# Nanobody design against a bacterial helix-turn-helix protein

The target was a bacterial helix-turn-helix type 11 domain-containing protein, possibly represented here by a single domain.

Target sequence: MELESSEKSSEKIQSLMRRNPLATIQEMATDLGVSTRAIEKQIAKLKEAGQITRIGPDKGGHWKVMASPKKI

Starting nanobody (VHH): QVQLQESGGGLVQPGGSLRLSCAASGRSSSIYRDGWFRQAPGKGREFVASIGSITGITDYTDSVKGRFTISRDNAKNTMYLQMNNLKPEDTATYYCARYTSGALPFDPSEYHHWGQGTQVTVSS

Predicted starting complex, target first:
Amino acid sequence: MELESSEKSSEKIQSLMRRNPLATIQEMATDLGVSTRAIEKQIAKLKEAGQITRIGPDKGGHWKVMASPKKI
Amino acid sequence: QVQLQESGGGLVQPGGSLRLSCAASGRSSSIYRDGWFRQAPGKGREFVASIGSITGITDYTDSVKGRFTISRDNAKNTMYLQMNNLKPEDTATYYCARYTSGALPFDPSEYHHWGQGTQVTVSS
């Protein structure tokens, strides 16, 4: 079971994005001590849930953390 | 590029405490992960703890959880390892290292910047 661990990882990624909107996937992986694949999977989940979005062009854009809706 | 300097090792009785310091100098990216490793005679370097430069997220090897605390003072560019309730099996040379990128931050082969080491001896 990794539900609690996945939620904590999701919060940590969003916190990093708020502090460093220009962070790359490699930089997030380095800071959090996990693989880039793990970061990519969590980002995909966060985007699908509407909790983050990518702003601007592929090169030179940044992360935006959306206001969190309450979970059901 | 970055140079790392450990200090704070010494001789201590079982149950005692030490605080190790790792001062960094030189140019480095703002996002990195620093770690402590240790090496007993005749053994390889073993992961002890690591900390992220932005989030401060820590990881520890199981044998030190609850006894050791890694921390970082970004203003001083210094990482610390507070070691409490020391045991004879904690005796080793302790190294600090900077994670330069790779797959696994607990694998010493992924670290390319190392300090010279500081000796910790726990003996009655």

The site ran from target Lys12 to Thr36, across helices and their connecting loops, and mixed charged, polar and hydrophobic residues. Numbering is sequential along each chain and follows no antibody scheme.

Every structure and binding outcome here came from computation, not experiment. Each mutant was compared with the reference, meaning the best design up to that point. All changes were to the nanobody.

## The three binding loops

The first mutant, Arg33Lys/Tyr99Phe, altered CDR1 and CDR3 of a starting design that could not be reliably placed on the target. It ranked worse. Its own placement was also uncertain, so contacts offered no explanation.

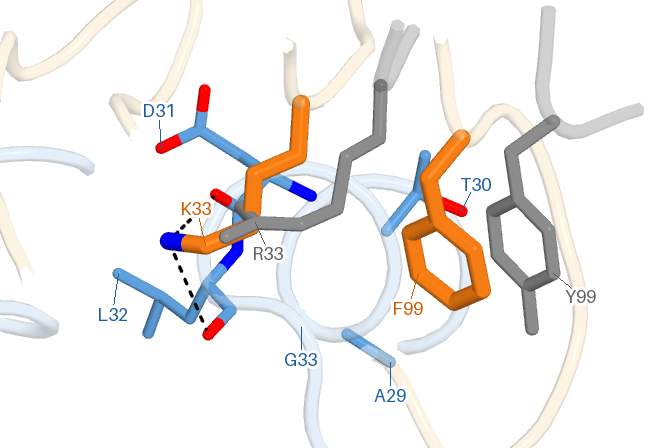
Arg33Lys/Tyr99Phe near target Ala29 to Gly33, with old side chains in gray, new ones in orange and target residues in blue. Only one of the repeated predictions is pictured each time, with dashes for its possible hydrogen bonds; the description keeps to bonds found in a majority of the models.

Ile31Asp/Thr55His changed CDR1 and CDR2, again at positions without dependable contacts. The predicted effect was negative. No clear binding mode emerged, and the starting design remained the reference.

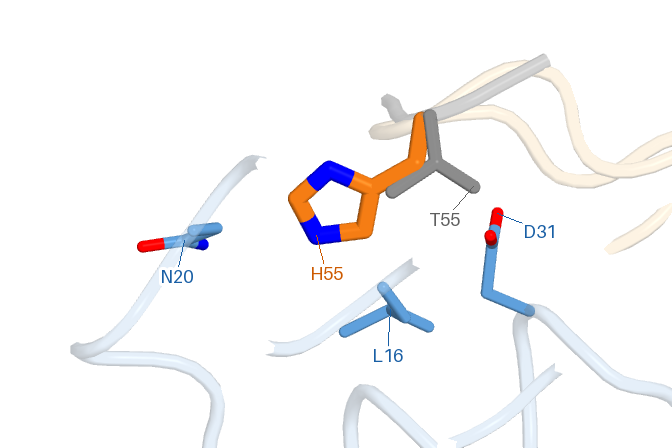
Thr55His near target Leu16, Asn20 and Asp31, with the old binder laid onto the new pose.

Thr55Ile/His112Asp replaced a CDR2 and a CDR3 residue whose partners were likewise unknown. The modelled interaction got stronger, and this mutant became the reference. The nanobody now had a defined position, with Ile55 resting against target Lys12, Ser15, Leu16, Arg19 and Leu32, while Asp112 made no lasting contact. A hydrophobic side chain meeting the target's leucines was the likelier cause, although neither change was tested alone.

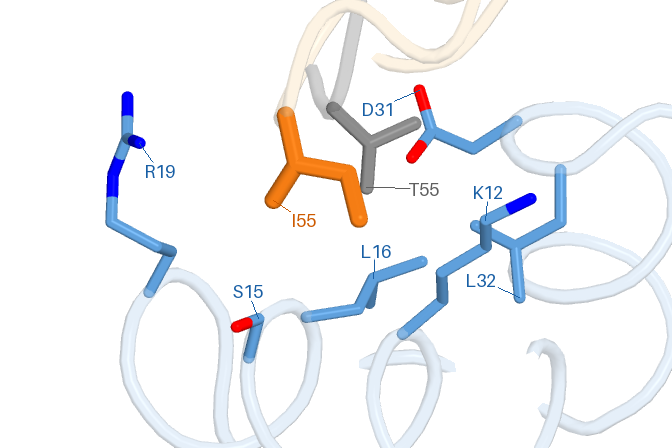
Thr55Ile among target Lys12, Ser15, Leu16, Arg19, Asp31 and Leu32.

## Around the target's turn at Gly33

Arg33Tyr/Pro105Asn replaced two residues that lay against target Gly33. The arginine also hydrogen-bonded to the backbone of target Thr30, Asp31 and Leu32. This mutant ranked far worse and had no reliable pose. Arginine is well suited to the exposed carbonyls at a helix end, and tyrosine probably could not stand in for it, though losing proline's rigidity may also have mattered.

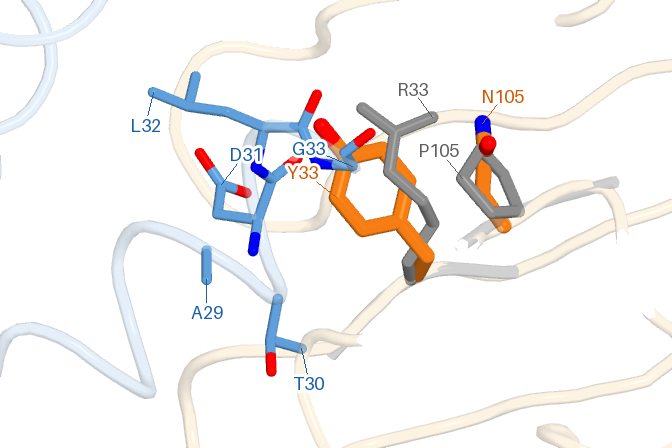
Arg33Tyr/Pro105Asn laid onto the earlier design's pose, beside target Ala29 to Gly33.

Next came Ile54Asn/Ala103Ser. In CDR2, Ile54 touched target Asp31 and used its backbone to hydrogen-bond to Arg19 and Asp31, while Ala103 in CDR3 shared a backbone-to-backbone bond with target Val34. The modelled interaction weakened, and the placement became uncertain. The new polar side chains may have competed with those backbone bonds.

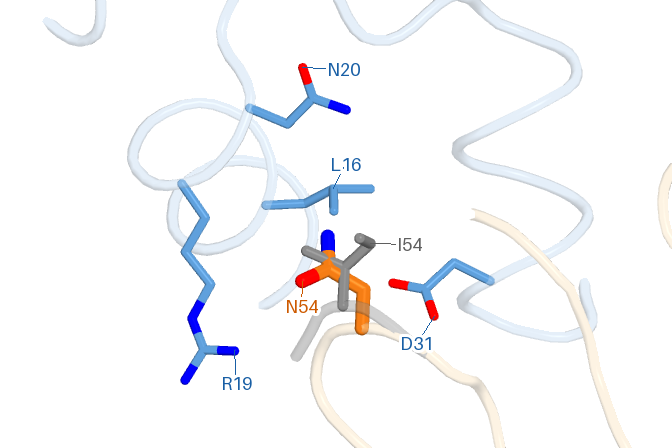
Ile54Asn beside target Leu16, Arg19, Asn20 and Asp31.

## CDR2 and the helix faces

In Ile57Thr/Ser101Thr, the outgoing CDR2 isoleucine leaned on target Lys12, and the CDR3 serine's backbone bonded to target Gln26. The predicted effect was positive, and both changes were carried forward. The threonines kept those contacts, while binder Ile54 gained packing against target Arg19, and binder Ala103 against target Ala29. The loops may have settled more closely, but the credit could not be divided.

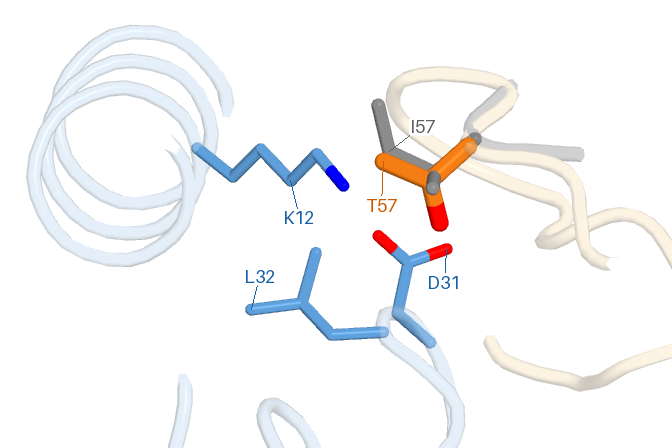
Ile57Thr with target Lys12, Asp31 and Leu32.

Tyr32Trp/Ile55Val enlarged a CDR1 residue that only grazed target Thr30 and Asp31, and shortened the isoleucine lying on target Lys12, Ser15, Leu16 and Leu32. The ranking was essentially unchanged, so the reference stayed. Trp32 remained peripheral. Val55 kept contact with both target leucines and added a backbone bond to Asp31, suggesting that a smaller hydrophobic residue could cover the core of this patch.

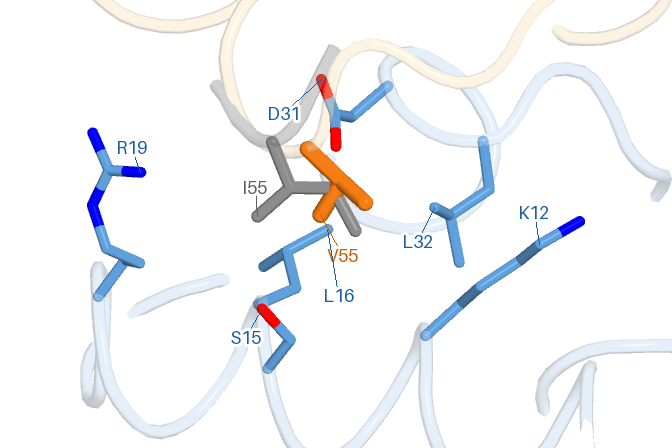
Ile55Val among target Lys12, Ser15, Leu16, Arg19, Asp31 and Leu32.

Ser53Phe/Thr57Tyr put aromatic rings into CDR2, where the serine's backbone bonded to target Asp31 and the threonine touched target Lys12. The modelled interaction got much weaker, leaving no trustworthy pose. The rings were probably too bulky for a loop lying so close to the target.

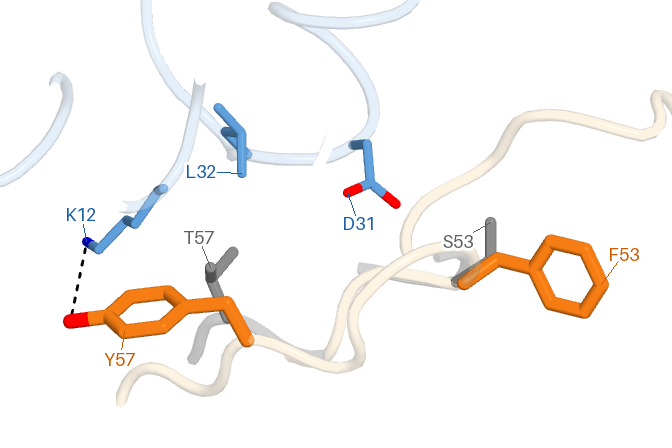
Ser53Phe/Thr57Tyr near target Lys12, Asp31 and Leu32.

Ile54Lys/Pro105Glu introduced charges in place of the isoleucine contacting target Leu16, Arg19 and Asp31 and the proline on target Gly33. It ranked worse. Lys54 retained only the backbone bond to Asp31, whereas Glu105 stayed on Gly33 and added a backbone bond to it. Despite some gains elsewhere, binder Ile55 lost target Lys12 and Leu32, and binder Ala103 lost target Ala29. A positive charge near target Arg19 may have unsettled CDR2.

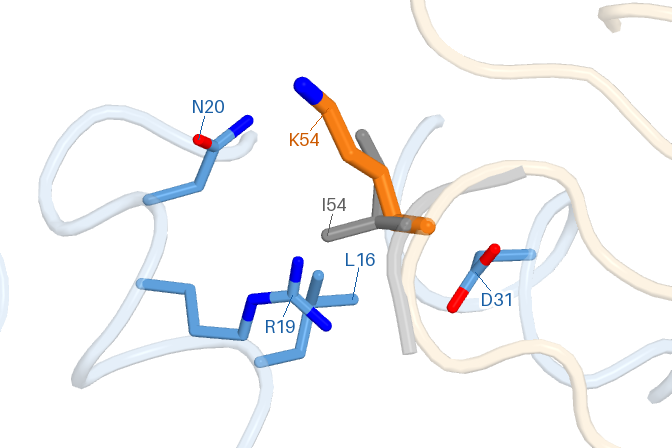
Ile54Lys beside target Leu16, Arg19, Asn20 and Asp31.

Ile54Ser/Ala103Gly trimmed the same isoleucine, along with the alanine that touched target Ala29 and bonded to Val34. The predicted effect was large and positive, making this the new reference. Ser54 kept the backbone bonds to target Arg19 and Asp31 without isoleucine's packing. Gly103 only brushed target Val34, and binder Thr101 and Gly102 lost their bonds to target Gln26.

In exchange, binder Ile31 reached target Asn20, binder Arg33 settled on target Thr30, and the Ile55 backbone bonded to target Asp31. Less bulk or more flexibility probably let the loops reseat, though either change could have been responsible.

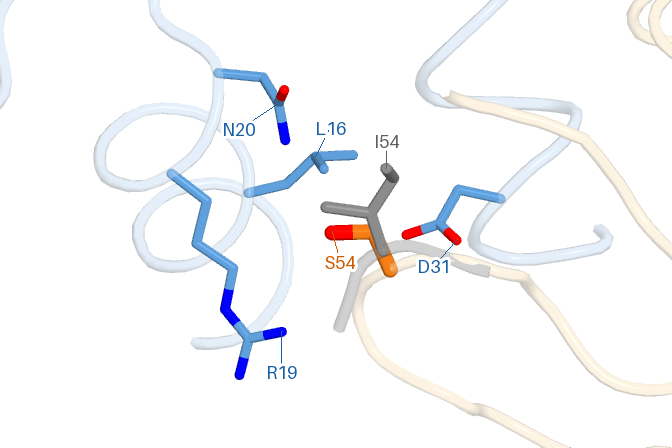
Ile54Ser beside target Leu16, Arg19, Asn20 and Asp31.

Ile55Asn/Gly102Glu replaced the isoleucine now covering target Ser15, Leu16, Arg19 and Leu32, and a CDR3 glycine whose backbone bonded to target Thr30. The mutant ranked far worse and could not be placed with confidence. Asparagine was probably a poor partner for the leucines, and glutamate may have crowded or strained CDR3.

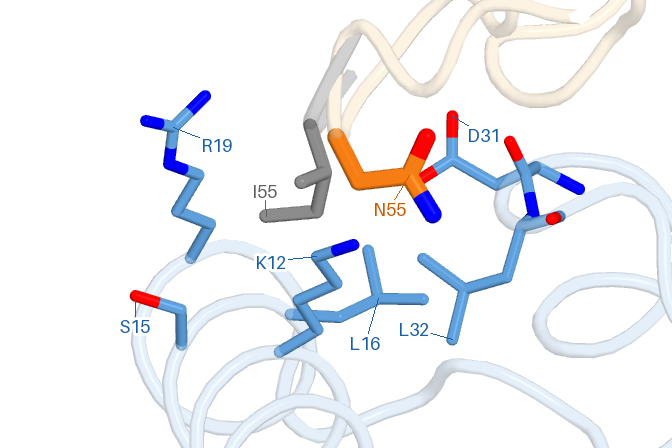
Ile55Asn laid onto the earlier design's pose, among target Lys12, Ser15, Leu16, Arg19, Asp31 and Leu32.

## The loops surrounding target Asp31

Ile31Asn/Asp107Thr changed the CDR1 isoleucine resting on target Asn20, Glu27 and Asp31, plus a CDR3 aspartate with no stable partner. The modelled interaction weakened sharply. Asn31 still touched Glu27 and hydrogen-bonded to Asp31, but it lost Asn20, and binder Ser53 lost its backbone bond to Asp31. Thr107 made no steady contact, which pointed to position 31, where a new hydrogen bond apparently did not make up for the losses.

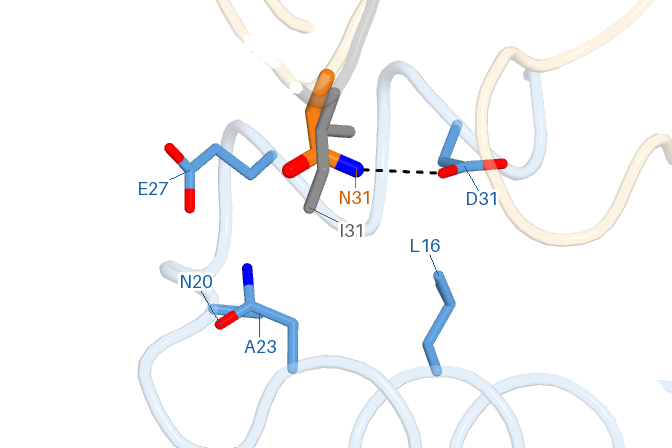
Ile31Asn with target Leu16, Asn20, Ala23, Glu27 and Asp31.

Ser54Leu/Leu104Gly enlarged the serine whose backbone bonded to target Arg19 and Asp31, and removed the CDR3 side chain lying on target Val34 and Ser35. The predicted effect was strongly negative, with no dependable pose. Renewed bulk at position 54, lost packing at 104, or both could account for it.

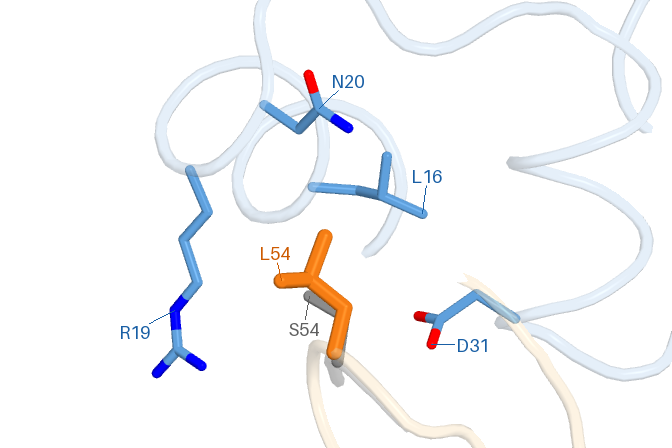
Ser54Leu beside target Leu16, Arg19, Asn20 and Asp31.

Thr57Arg/Thr100Gln lengthened two threonines. Thr57 touched target Lys12 and by now hydrogen-bonded to the backbone of Asp31 and Leu32, while the backbone of Thr100 in CDR3 bonded to target Gln26 and Thr30. This pair ranked far worse. Arg57 lay against Lys12 and Leu32 but bonded only to Leu32, and Gln100 kept only Thr30. Binder Ile31 also traded target Asn20 for Thr30. The longer side chains probably distorted the hydrogen-bond network, and Lys12 may have repelled the arginine.

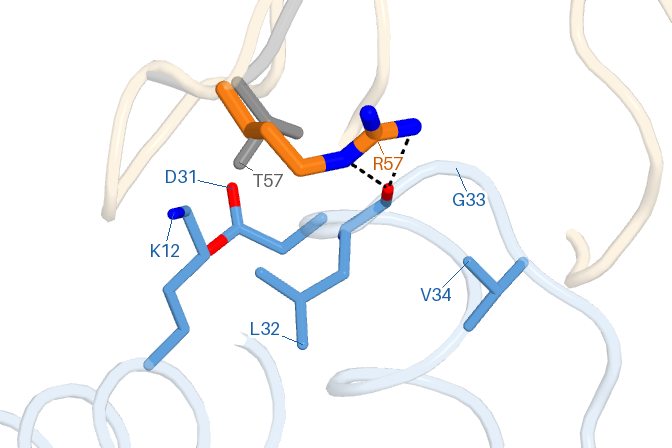
Thr57Arg near target Lys12 and Asp31 to Val34.

Ile31Phe/Ser53Tyr substituted aromatics for the isoleucine on target Asn20, Glu27 and Asp31 and the serine whose backbone bonded to Asp31. The modelled interaction became far weaker. Phe31 kept those partners and added target Ala23, and binder Ser54 gained a bond to target Arg19, but Tyr53 lost its bond and scarcely reached Asp31. That loss may have outweighed the gains, consistent with the earlier mutant carrying a ring at 53.

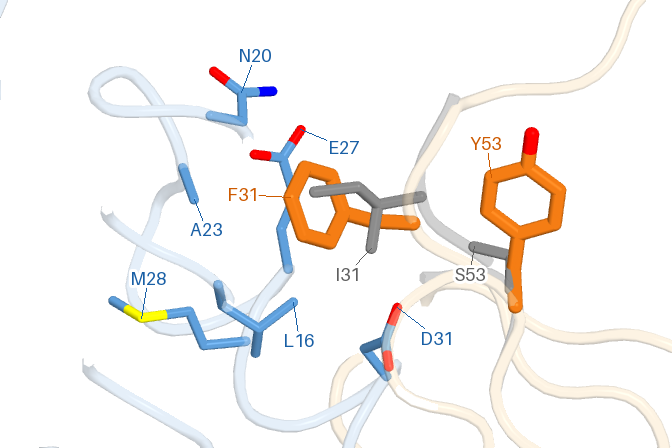
Ile31Phe/Ser53Tyr with target Leu16, Asn20, Ala23, Glu27, Met28 and Asp31.

Ile31Arg/Ile55Val altered the same CDR1 contact and the isoleucine on target Ser15, Leu16, Arg19 and Leu32. It ranked far worse, and its position on the target was unresolved. Since valine at 55 had been tolerated before, Arg31 was the likelier cause, although that comparison involved a different reference and partner change.

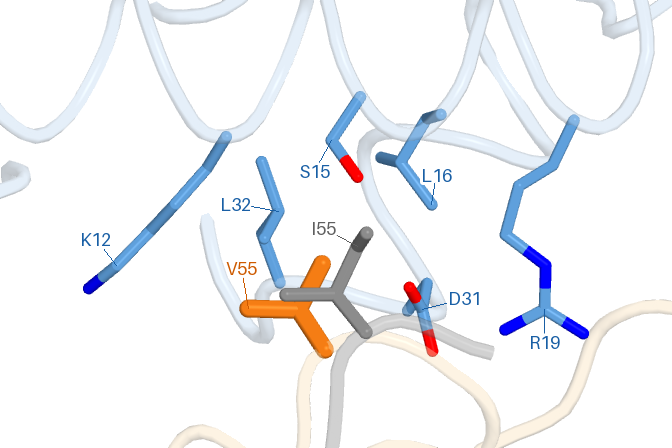
Ile55Val with target Lys12, Ser15, Leu16, Arg19, Asp31 and Leu32.

## The whole interface

The best design overall was Ile54Ser/Thr55Ile/Ile57Thr/Ser101Thr/Ala103Gly/His112Asp. It ranked far better than the start, and its predicted interface was moderately confident.

Final sequence: QVQLQESGGGLVQPGGSLRLSCAASGRSSSIYRDGWFRQAPGKGREFVASIGSSIGTTDYTDSVKGRFTISRDNAKNTMYLQMNNLKPEDTATYYCARYTTGGLPFDPSEYDHWGQGTQVTVSS

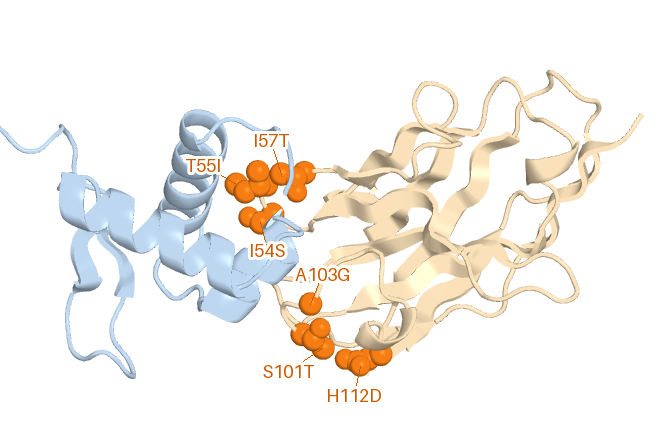
The final complex, with the target in pale blue, the binder in pale orange and side chains that differ from the start as orange spheres.

The predictions favored a binder that combined aliphatic packing with close hydrogen bonding around target Thr30 and Asp31. Binder position 55 suited a hydrophobic residue against target Leu16 and Leu32, either isoleucine or possibly valine. Position 31 did best as isoleucine across target Asn20, Glu27 and Asp31. Small serines at binder 53 and 54 accompanied backbone bonds to Asp31, while binder Arg33 and Thr57 offered side-chain bonds to the target's backbone.

In CDR3, the favored design placed Tyr99 and the backbones of Thr100 and Gly102 against target Thr30 and had glycine at 103. Its Leu104 and Pro105 covered target Gly33 to Ser35.

The predictions disfavored mutants with aromatics at binder 53, long or bulky residues at 54 or 57, polar residues at 31 or 55, or a replacement for Arg33. Because every mutant carried a pair of changes, these single-position preferences remain inferences.